# Side-chain edits in a minibinder against a Flavobacterium RelE/ParE family toxin

The binder covers a surface of two helices and an adjoining strand, where nonpolar side chains lie among lysines and arginines. This surface belongs to a RelE/ParE family toxin from a type II toxin-antitoxin system of Flavobacterium. All structures here are predictions, and each binding outcome is computed from them, not measured.

Target sequence: MIRKVIISSKAQNSLVEIAGYIENKFSVNARIIFMKKFRDSVLIASENPKIFPLSLNDKKLHKCVVTKQTSFLYKFNPTKLEIISIFDTRQNPNKIKKDIK

Starting binder, 81 residues: DDDDDLSEEEAEAILEEILKKKNIPNALLAFLLVVGTGDDDDDELDSLFQSVFPGIDVRRIKKNSSKLWRLYRKWVKENNQ

Predicted complex (target, then binder):
């Protein structure tokens, strides 16, 4: 990678949660495909960090869309790329439950 | 030689060693990308991993990627606050 990549603890946990969800719901192969897309997106951002737009929610951070469901926010300087958060763009767990226990 | 298969205990020990360096730049990211992409041919990623973990053979990590990924995911769930 051209820039050193730093990933926050929160972003690390989110990456594993999202990848684990994909693996459990679909397959190991689906998780591998997702992780390859994430790797490729990080490589692009580390080489050309201005290629992705600033986030609408925080103009100090850039937003990279990895898949339709997953994006990450980052900032950078000439030597580093810092991944601040990774999130599912549809993330809002349904709170409405049919509870039969 | 059984393709360098790790026992559960060996895999847990390796994971502990990796987690000791979680605060070093690129360390945990290199591990997550290696195990998360499986046995992918990525010389730059392999070199990054070896530079951070010179005592851990990246080939063993790649051959055991599914086991290590599962163990790491379990660790995250147990330690997720």

Each mutant is made from, and compared with, the baseline, meaning the best design up to that point. All edits are in the binder.

## p.Val35Trp, p.Gly36Gln, p.Trp69Arg and p.Tyr72Val

These four edits are computed to be strongly unfavorable, and the starting design remains the baseline. There, the backbone at Val35 and Gly36 in helix 2 hydrogen-bonds to target Arg31. In helix 4, Trp69 lies against target Ala19, Arg31 and Met35, and Tyr72 against target Val16. The mutant cannot be placed reliably. Losing both aromatic rings and adding a positive charge near target Arg31 may contribute, but no edit is isolated.

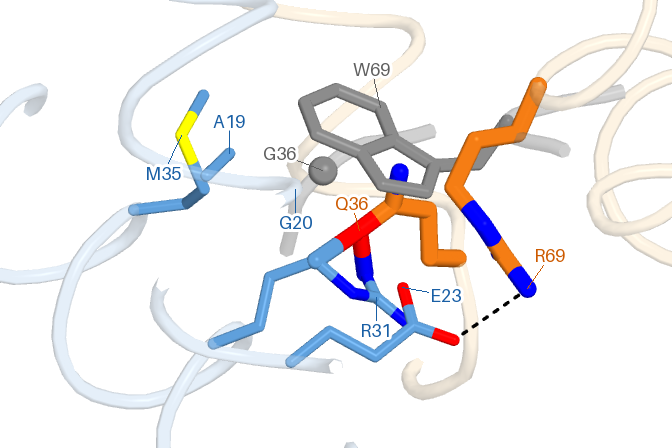
Binder edits p.Trp69Arg and p.Gly36Gln near target Ala19, Arg31 and Met35, with old side chains gray, new ones orange and target residues blue. Dashes in these pictures mark polar contacts in a single prediction; the discussion ignores those that don't recur across predictions.

## p.Leu28Gln

The p.Leu28Gln edit is predicted to leave binding about the same and is not kept. Leu28, in helix 2, rests against target Gln12, which the glutamine only grazes. Binder Leu32 now meets that residue and binder Arg73 reaches target Gly20, perhaps making up the difference.

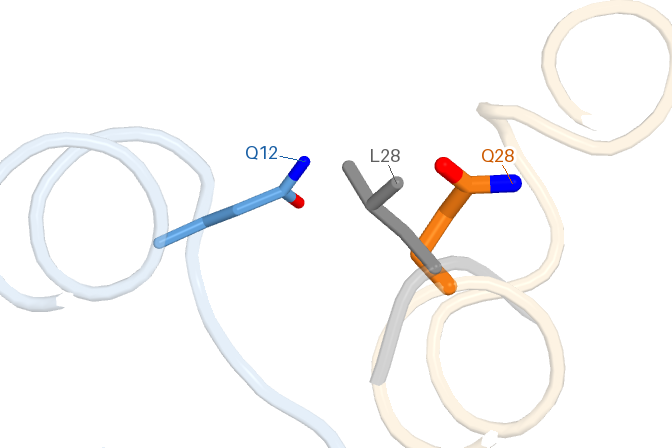
Binder edit p.Leu28Gln beside target Gln12.

## p.Glu44Ile and p.Val76Thr

Together, p.Glu44Ile and p.Val76Thr are computed to be neutral, so the baseline stands. Position 44, in helix 3, is marginal to target Met1 with either side chain. In helix 4, threonine trades the packing of Val76 against target Asn13 for light contact with target Asn13 and Val16. Elsewhere, binder Leu32 and Asp42 gain packing against target Gln12 and Arg39, respectively.

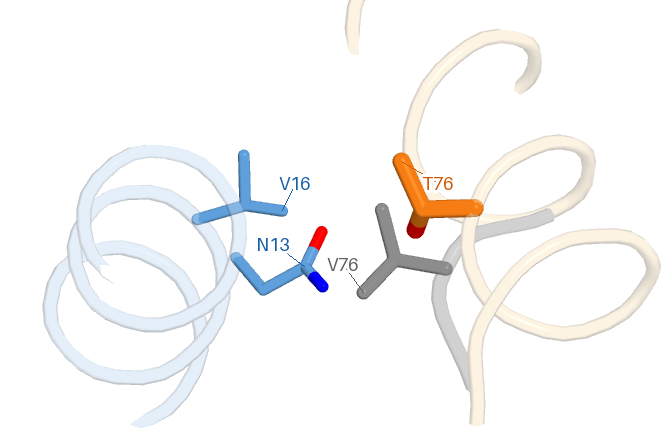
Binder edit p.Val76Thr beside target Asn13 and Val16.

## p.Leu29Tyr

The p.Leu29Tyr mutant is predicted to bind more tightly and becomes the baseline. Leu29, in helix 2, contacts Val5 and Ile7 on the target strand. Tyrosine keeps both and extends to Val42 on a target helix. Its larger ring plausibly covers more of the nonpolar surface between strand and helix.

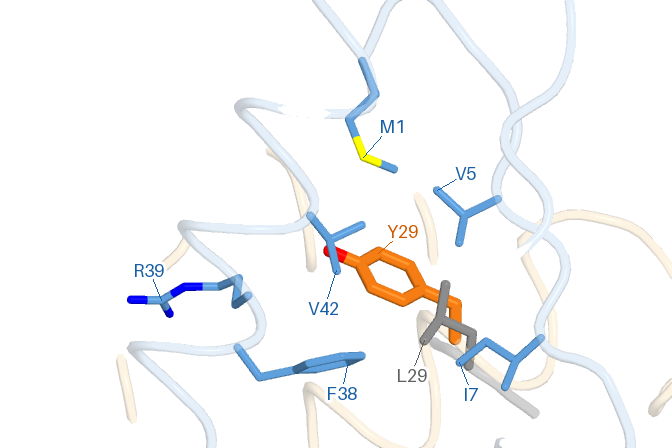
Binder edit p.Leu29Tyr among target Val5, Ile7, Phe38 and Val42.

## p.Asp42Trp and p.Trp69Glu

The pair p.Asp42Trp and p.Trp69Glu is expected to hurt severely and is dropped. In the baseline, loop residue Asp42 forms a salt bridge with target Arg39, while Trp69 contacts target Ala19 and Arg31 and hydrogen-bonds to target Glu23. No dependable pose emerges for the mutant. Tryptophan cannot form the salt bridge, and glutamate could repel target Glu23, so either edit might be responsible.

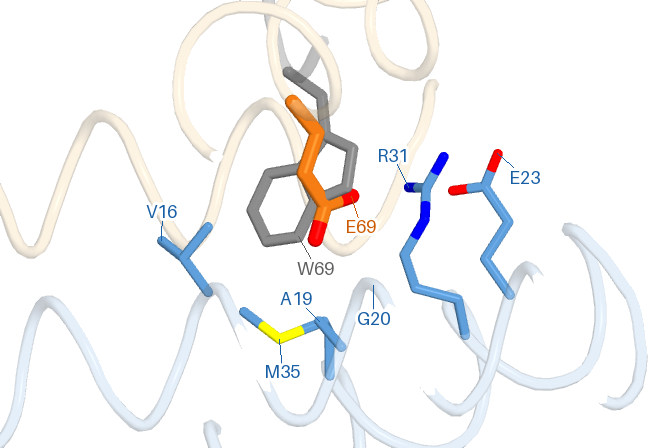
Binder edit p.Trp69Glu near target Ala19, Glu23 and Arg31.

## p.Asn26Val and p.Tyr29Met

Combining p.Asn26Val with p.Tyr29Met is predicted to weaken binding greatly, and neither is kept. Loop residue Asn26 hydrogen-bonds to the backbone of target Val5 through both its own backbone and its side chain. Valine keeps only the contact with target Lys4, which binder Pro25 loses. Met29 retains target Val5 and Ile7 but exchanges Val42 for Phe38. A loosened hold on the strand is a likely factor, though the edits cannot be separated.

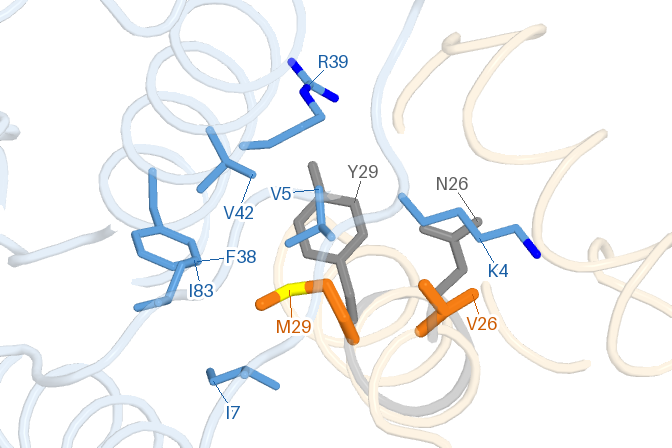
Binder edits p.Tyr29Met and p.Asn26Val near target Lys4, Val5, Ile7 and Val42.

## p.Tyr29Lys and p.Thr37Ile

With p.Tyr29Lys and p.Thr37Ile, the binder is predicted to bind more weakly, leaving the baseline in place. Lys29 contacts only target Val5, giving up Ile7 and Val42, and its charge probably suits this nonpolar patch poorly. At position 37 in helix 2, isoleucine keeps the threonine's contacts with target Met35 and Lys36 and adds Arg39.

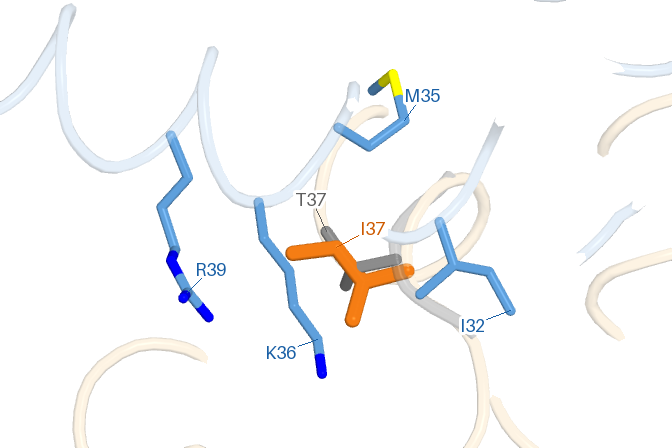
Binder edit p.Thr37Ile beside target Met35, Lys36 and Arg39.

## p.Asp40Gln

The p.Asp40Gln edit has no appreciable computed effect and is not adopted. Loop residue Asp40 forms salt bridges with target Lys36 and Arg39, whereas glutamine makes no lasting contact. The bridges appear dispensable, perhaps because water competes for these charges or because binder Asp42 can still pair with target Arg39.

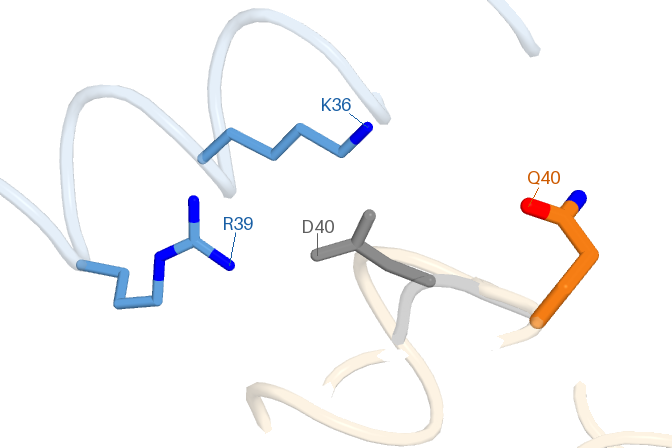
Binder edit p.Asp40Gln near target Lys36 and Arg39.

## p.Leu33Tyr, p.Asp42Phe, p.Arg73Leu and p.Val76Ala

This set is expected to hurt substantially and is discarded. In helix 2, Leu33 lies against target Phe38 and Arg39; tyrosine leaves Phe38 for Met35 and adds a hydrogen bond to Arg39. Phe42 loses the aspartate's salt bridge to target Arg39, and binder Asp40 disengages from target Lys36. In helix 4, Leu73 still meets target Val16, but Ala76 loses that residue and only brushes target Asn13. The losses are too dispersed to assign to one edit.

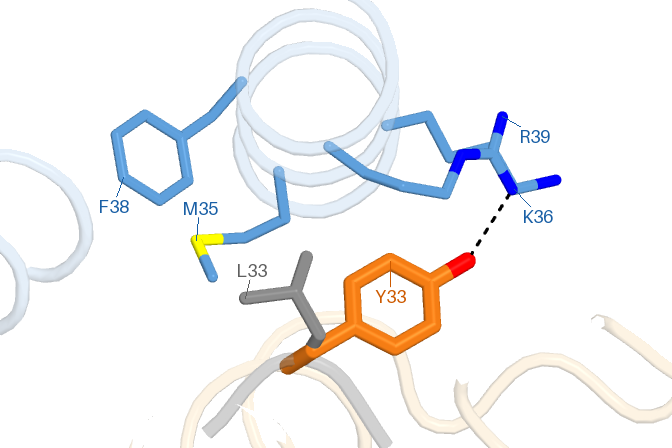
Binder edit p.Leu33Tyr among target Met35, Phe38 and Arg39.

## p.Pro25Met

On its own, p.Pro25Met is computed to be highly unfavorable, so proline stays. Both side chains contact target Lys4 and Ile6, but neighboring binder Asn26 loses its backbone-to-backbone hydrogen bond with target Val5. The effect thus seems indirect: methionine may let the loop settle in a shape less suited to pairing with the strand.

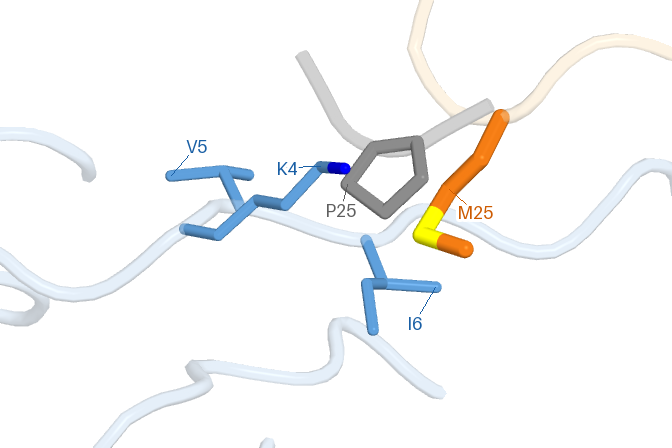
Binder edit p.Pro25Met beside target Lys4, Val5 and Ile6.

## p.Trp69Met and p.Tyr72Phe

The edits p.Trp69Met and p.Tyr72Phe are predicted to strengthen binding, and both enter the baseline. Met69 only skims the area around target Ala19 and Arg31 and lacks the tryptophan's hydrogen bond to target Glu23. Phe72 stays against target Val16.

The pose shifts. The backbone of binder Tyr29 gains a hydrogen bond to target Gln12, its side chain reaches target Phe38, and binder Leu32 meets target Leu15. Binder Pro25 and Asn26 lose packing along the strand. The smaller side chains may allow helix 2 to seat better, although neither edit is tested alone.

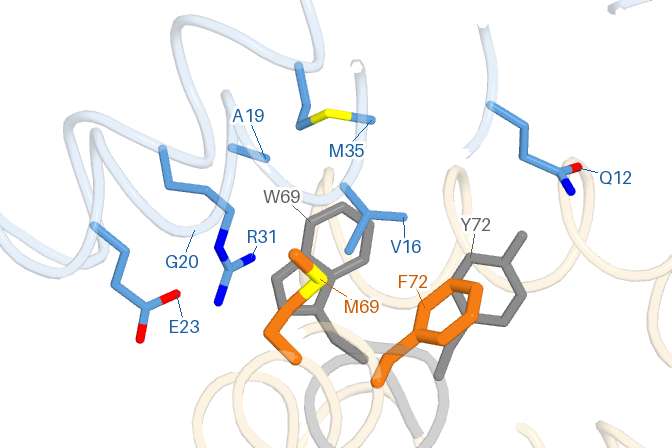
Binder edits p.Trp69Met and p.Tyr72Phe near target Val16, Ala19, Glu23 and Arg31.

## p.Leu32Lys, p.Thr37Val, p.Asp42Asn and p.Met69Arg

Binding is predicted to weaken sharply with these four edits, and none is retained. In the baseline, Leu32 sits against target Leu15, Val16 and Met35, and Thr37 against target Met35 and Lys36, while Asp42 and Met69 make only light contact. The mutant has no reliable placement. A lysine on that nonpolar patch and an arginine near target Arg31 are both plausible causes.

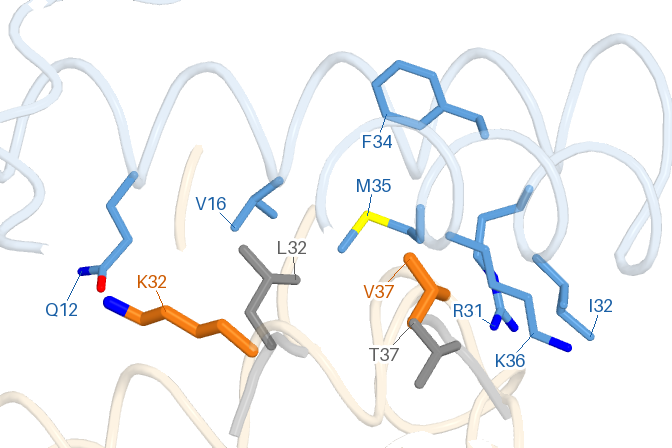
Binder edits p.Leu32Lys and p.Thr37Val near target Val16, Met35 and Lys36, with the mutant laid onto the earlier design's pose.

## p.Ile24Glu, p.Ser66Arg, p.Arg73Lys and p.Val76Leu

This combination is computed to be favorable and becomes the baseline. Loop position 24 has no persistent target contact before or after. In helix 4, Arg66 loses the serine's hydrogen bond to target Glu23. Lys73 keeps target Val16 but gives up the arginine's salt bridge to Glu17 and its contacts with Gly20. Leu76 contacts target Gln12 and Asn13, where valine contacted Asn13 and Val16.

The pose shifts again, bringing binder Pro25 against target Lys4, Ile6 and Lys80. Binder Tyr29 loses target Ile7 and the bond to Gln12, and binder Leu32 leaves target Val16. Renewed packing on the strand may help, but the contacts do not clearly explain the gain.

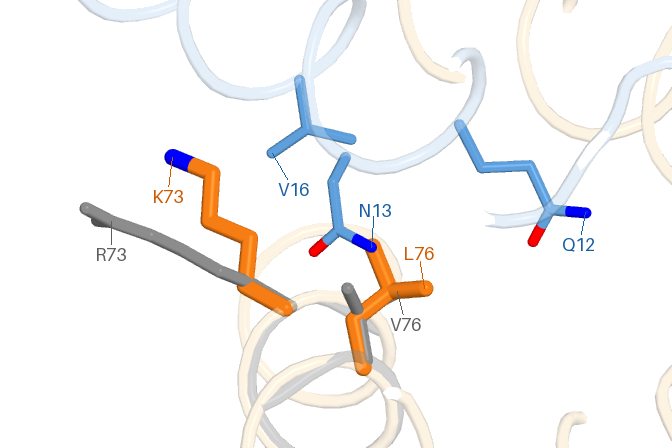
Binder edits p.Arg73Lys and p.Val76Leu near target Gln12, Asn13 and Val16, with the old binder laid onto the new pose.

## p.Leu28Gln, p.Tyr29Phe, p.Leu33Phe and p.Leu76Ile

The mutant with these edits is predicted to bind more weakly and is set aside. Gln28 meets target Gln12 more fully than leucine does, while Ile76 loses it. Phe29 keeps target Val5 and Val42 but trades Phe38 for Met1 and Leu43. Phe33 adds target Leu15 and Met35 as binder Leu32 loses Leu15, and binder Pro25 leaves target Lys80. The new ring at 33 may displace its neighbors' packing, though no edit is isolated.

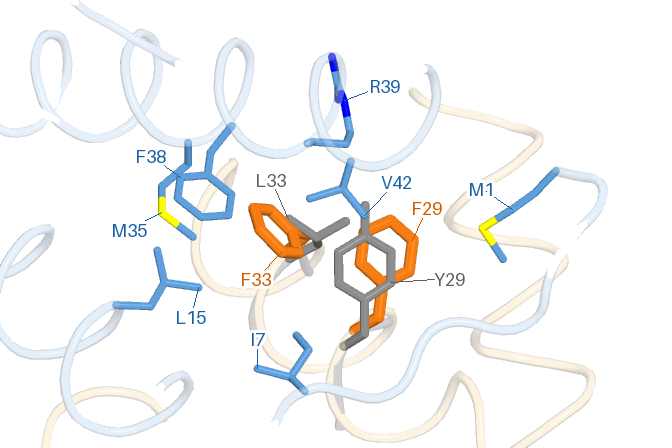
Binder edits p.Tyr29Phe and p.Leu33Phe near target Leu15, Met35, Phe38 and Val42.

## p.Pro25Tyr, p.Asp40Gly, p.Glu44Asp and p.Leu76Arg

These edits are expected neither to help nor to hurt overall, so the baseline holds. Tyr25 keeps the proline's contacts and adds a hydrogen bond to target Lys80, suggesting that proline is not the only workable residue here. Arg76 hydrogen-bonds to target Ser9, Gln12 and Asn13. Against this, Gly40 and Asp44 lose salt bridges to target Lys36 and Arg39, respectively, and binder Tyr29 leaves target Phe38. Gains and losses may cancel.

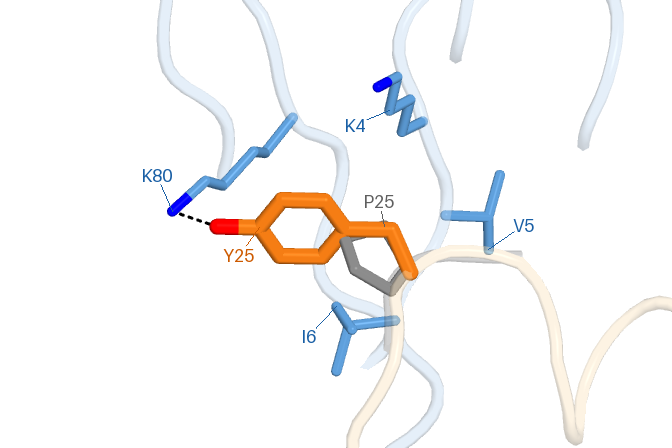
Binder edit p.Pro25Tyr beside target Lys4, Ile6 and Lys80.

## p.Tyr29Ile, p.Leu33Phe, p.Gly36Ser and p.Trp75Leu

This group is computed to be very unfavorable and is not carried forward. Ile29 contacts target Val5 and Ile7 but no longer reaches Phe38 or Val42, while Phe33 spreads onto target Met35 and Val42. Ser36 preserves the backbone hydrogen bond to target Arg31, and Leu75 loses the tryptophan's slight contact with target Gln12. Binder Pro25 also leaves target Lys80, and binder Asp40 loses its salt bridge. The shorter reach at 29 is one possible cause among several.

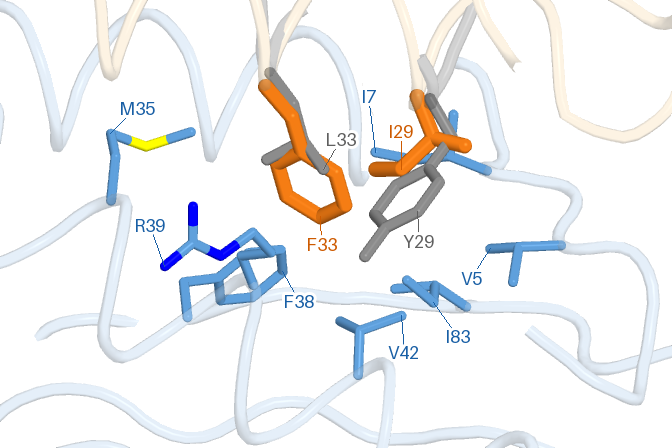
Binder edits p.Tyr29Ile and p.Leu33Phe near target Val5, Ile7, Phe38 and Val42.

## p.Leu28Gln and p.Val58Ile

Predicted binding is essentially unchanged by p.Leu28Gln and p.Val58Ile, and the baseline is retained. Gln28 hydrogen-bonds to target Gln12, which leucine only grazes, while position 58 in helix 4 stays out of steady contact. Binder Pro25 loses target Lys80 and binder Leu76 loses target Asn13, possibly offsetting the new bond.

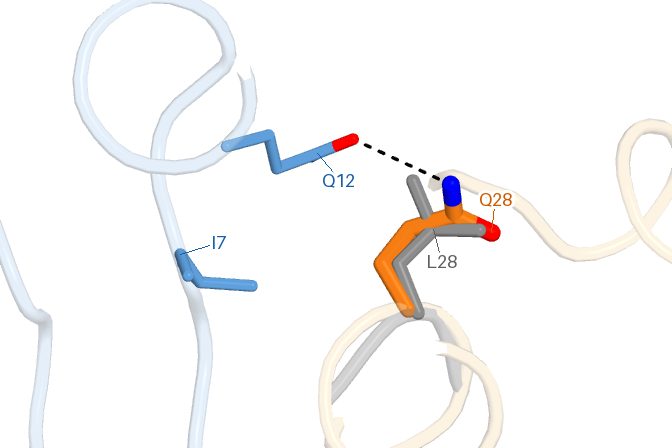
Binder edit p.Leu28Gln near target Ile7 and Gln12.

## The final design and what the target favors

The best design carries p.Ile24Glu, p.Leu29Tyr, p.Ser66Arg, p.Trp69Met, p.Tyr72Phe, p.Arg73Lys and p.Val76Leu. It is predicted to bind far more tightly than the starting design, and its interface is modelled with confidence.

Final sequence: DDDDDLSEEEAEAILEEILKKKNEPNALYAFLLVVGTGDDDDDELDSLFQSVFPGIDVRRIKKNSRKLMRLFKKWLKENNQ

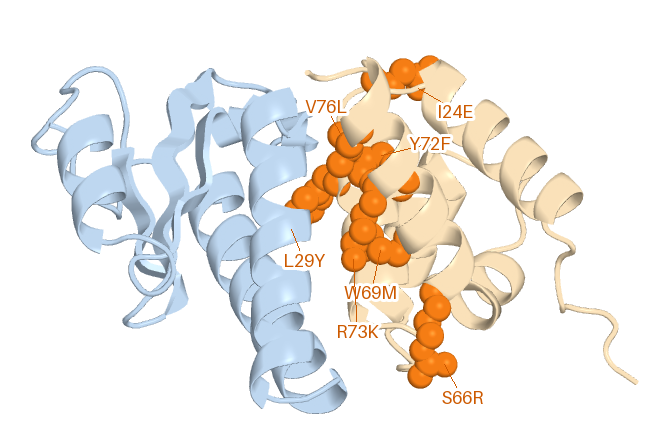
The whole final complex, with the target pale blue, the binder pale orange and side chains that differ from the start as orange spheres.

The predictions favor a binder that pairs with the target strand and covers the nonpolar surface beside it. Binder Pro25 rests on target Lys4, Ile6 and Lys80, and binder Asn26 hydrogen-bonds to the backbone of target Val5. In helix 2, tyrosine is preferred at 29, spanning target Val5, Phe38 and Val42; it is the only edit predicted to help in isolation. Leucines suit 32, against target Gln12 and Leu15, and 33, against target Phe38 and Arg39, while the backbone of binder Gly36 bonds to target Arg31.

In helix 4, Met69, Phe72 and Lys73 gather around target Val16, and Leu76 covers target Gln12 and Asn13, though these residues are supported only in combination. Acidic binder residues at 40, 42 and 44 complement target Lys36 and Arg39, but Asp40 is replaceable, as is Leu28.

The predictions argue against methionine at 25 and against disturbing the hydrogen bonds to the strand. On evidence from combined edits, they also disfavor replacing Tyr29, placing a charge at 32 or 69, and introducing an aromatic ring at 33 or 42.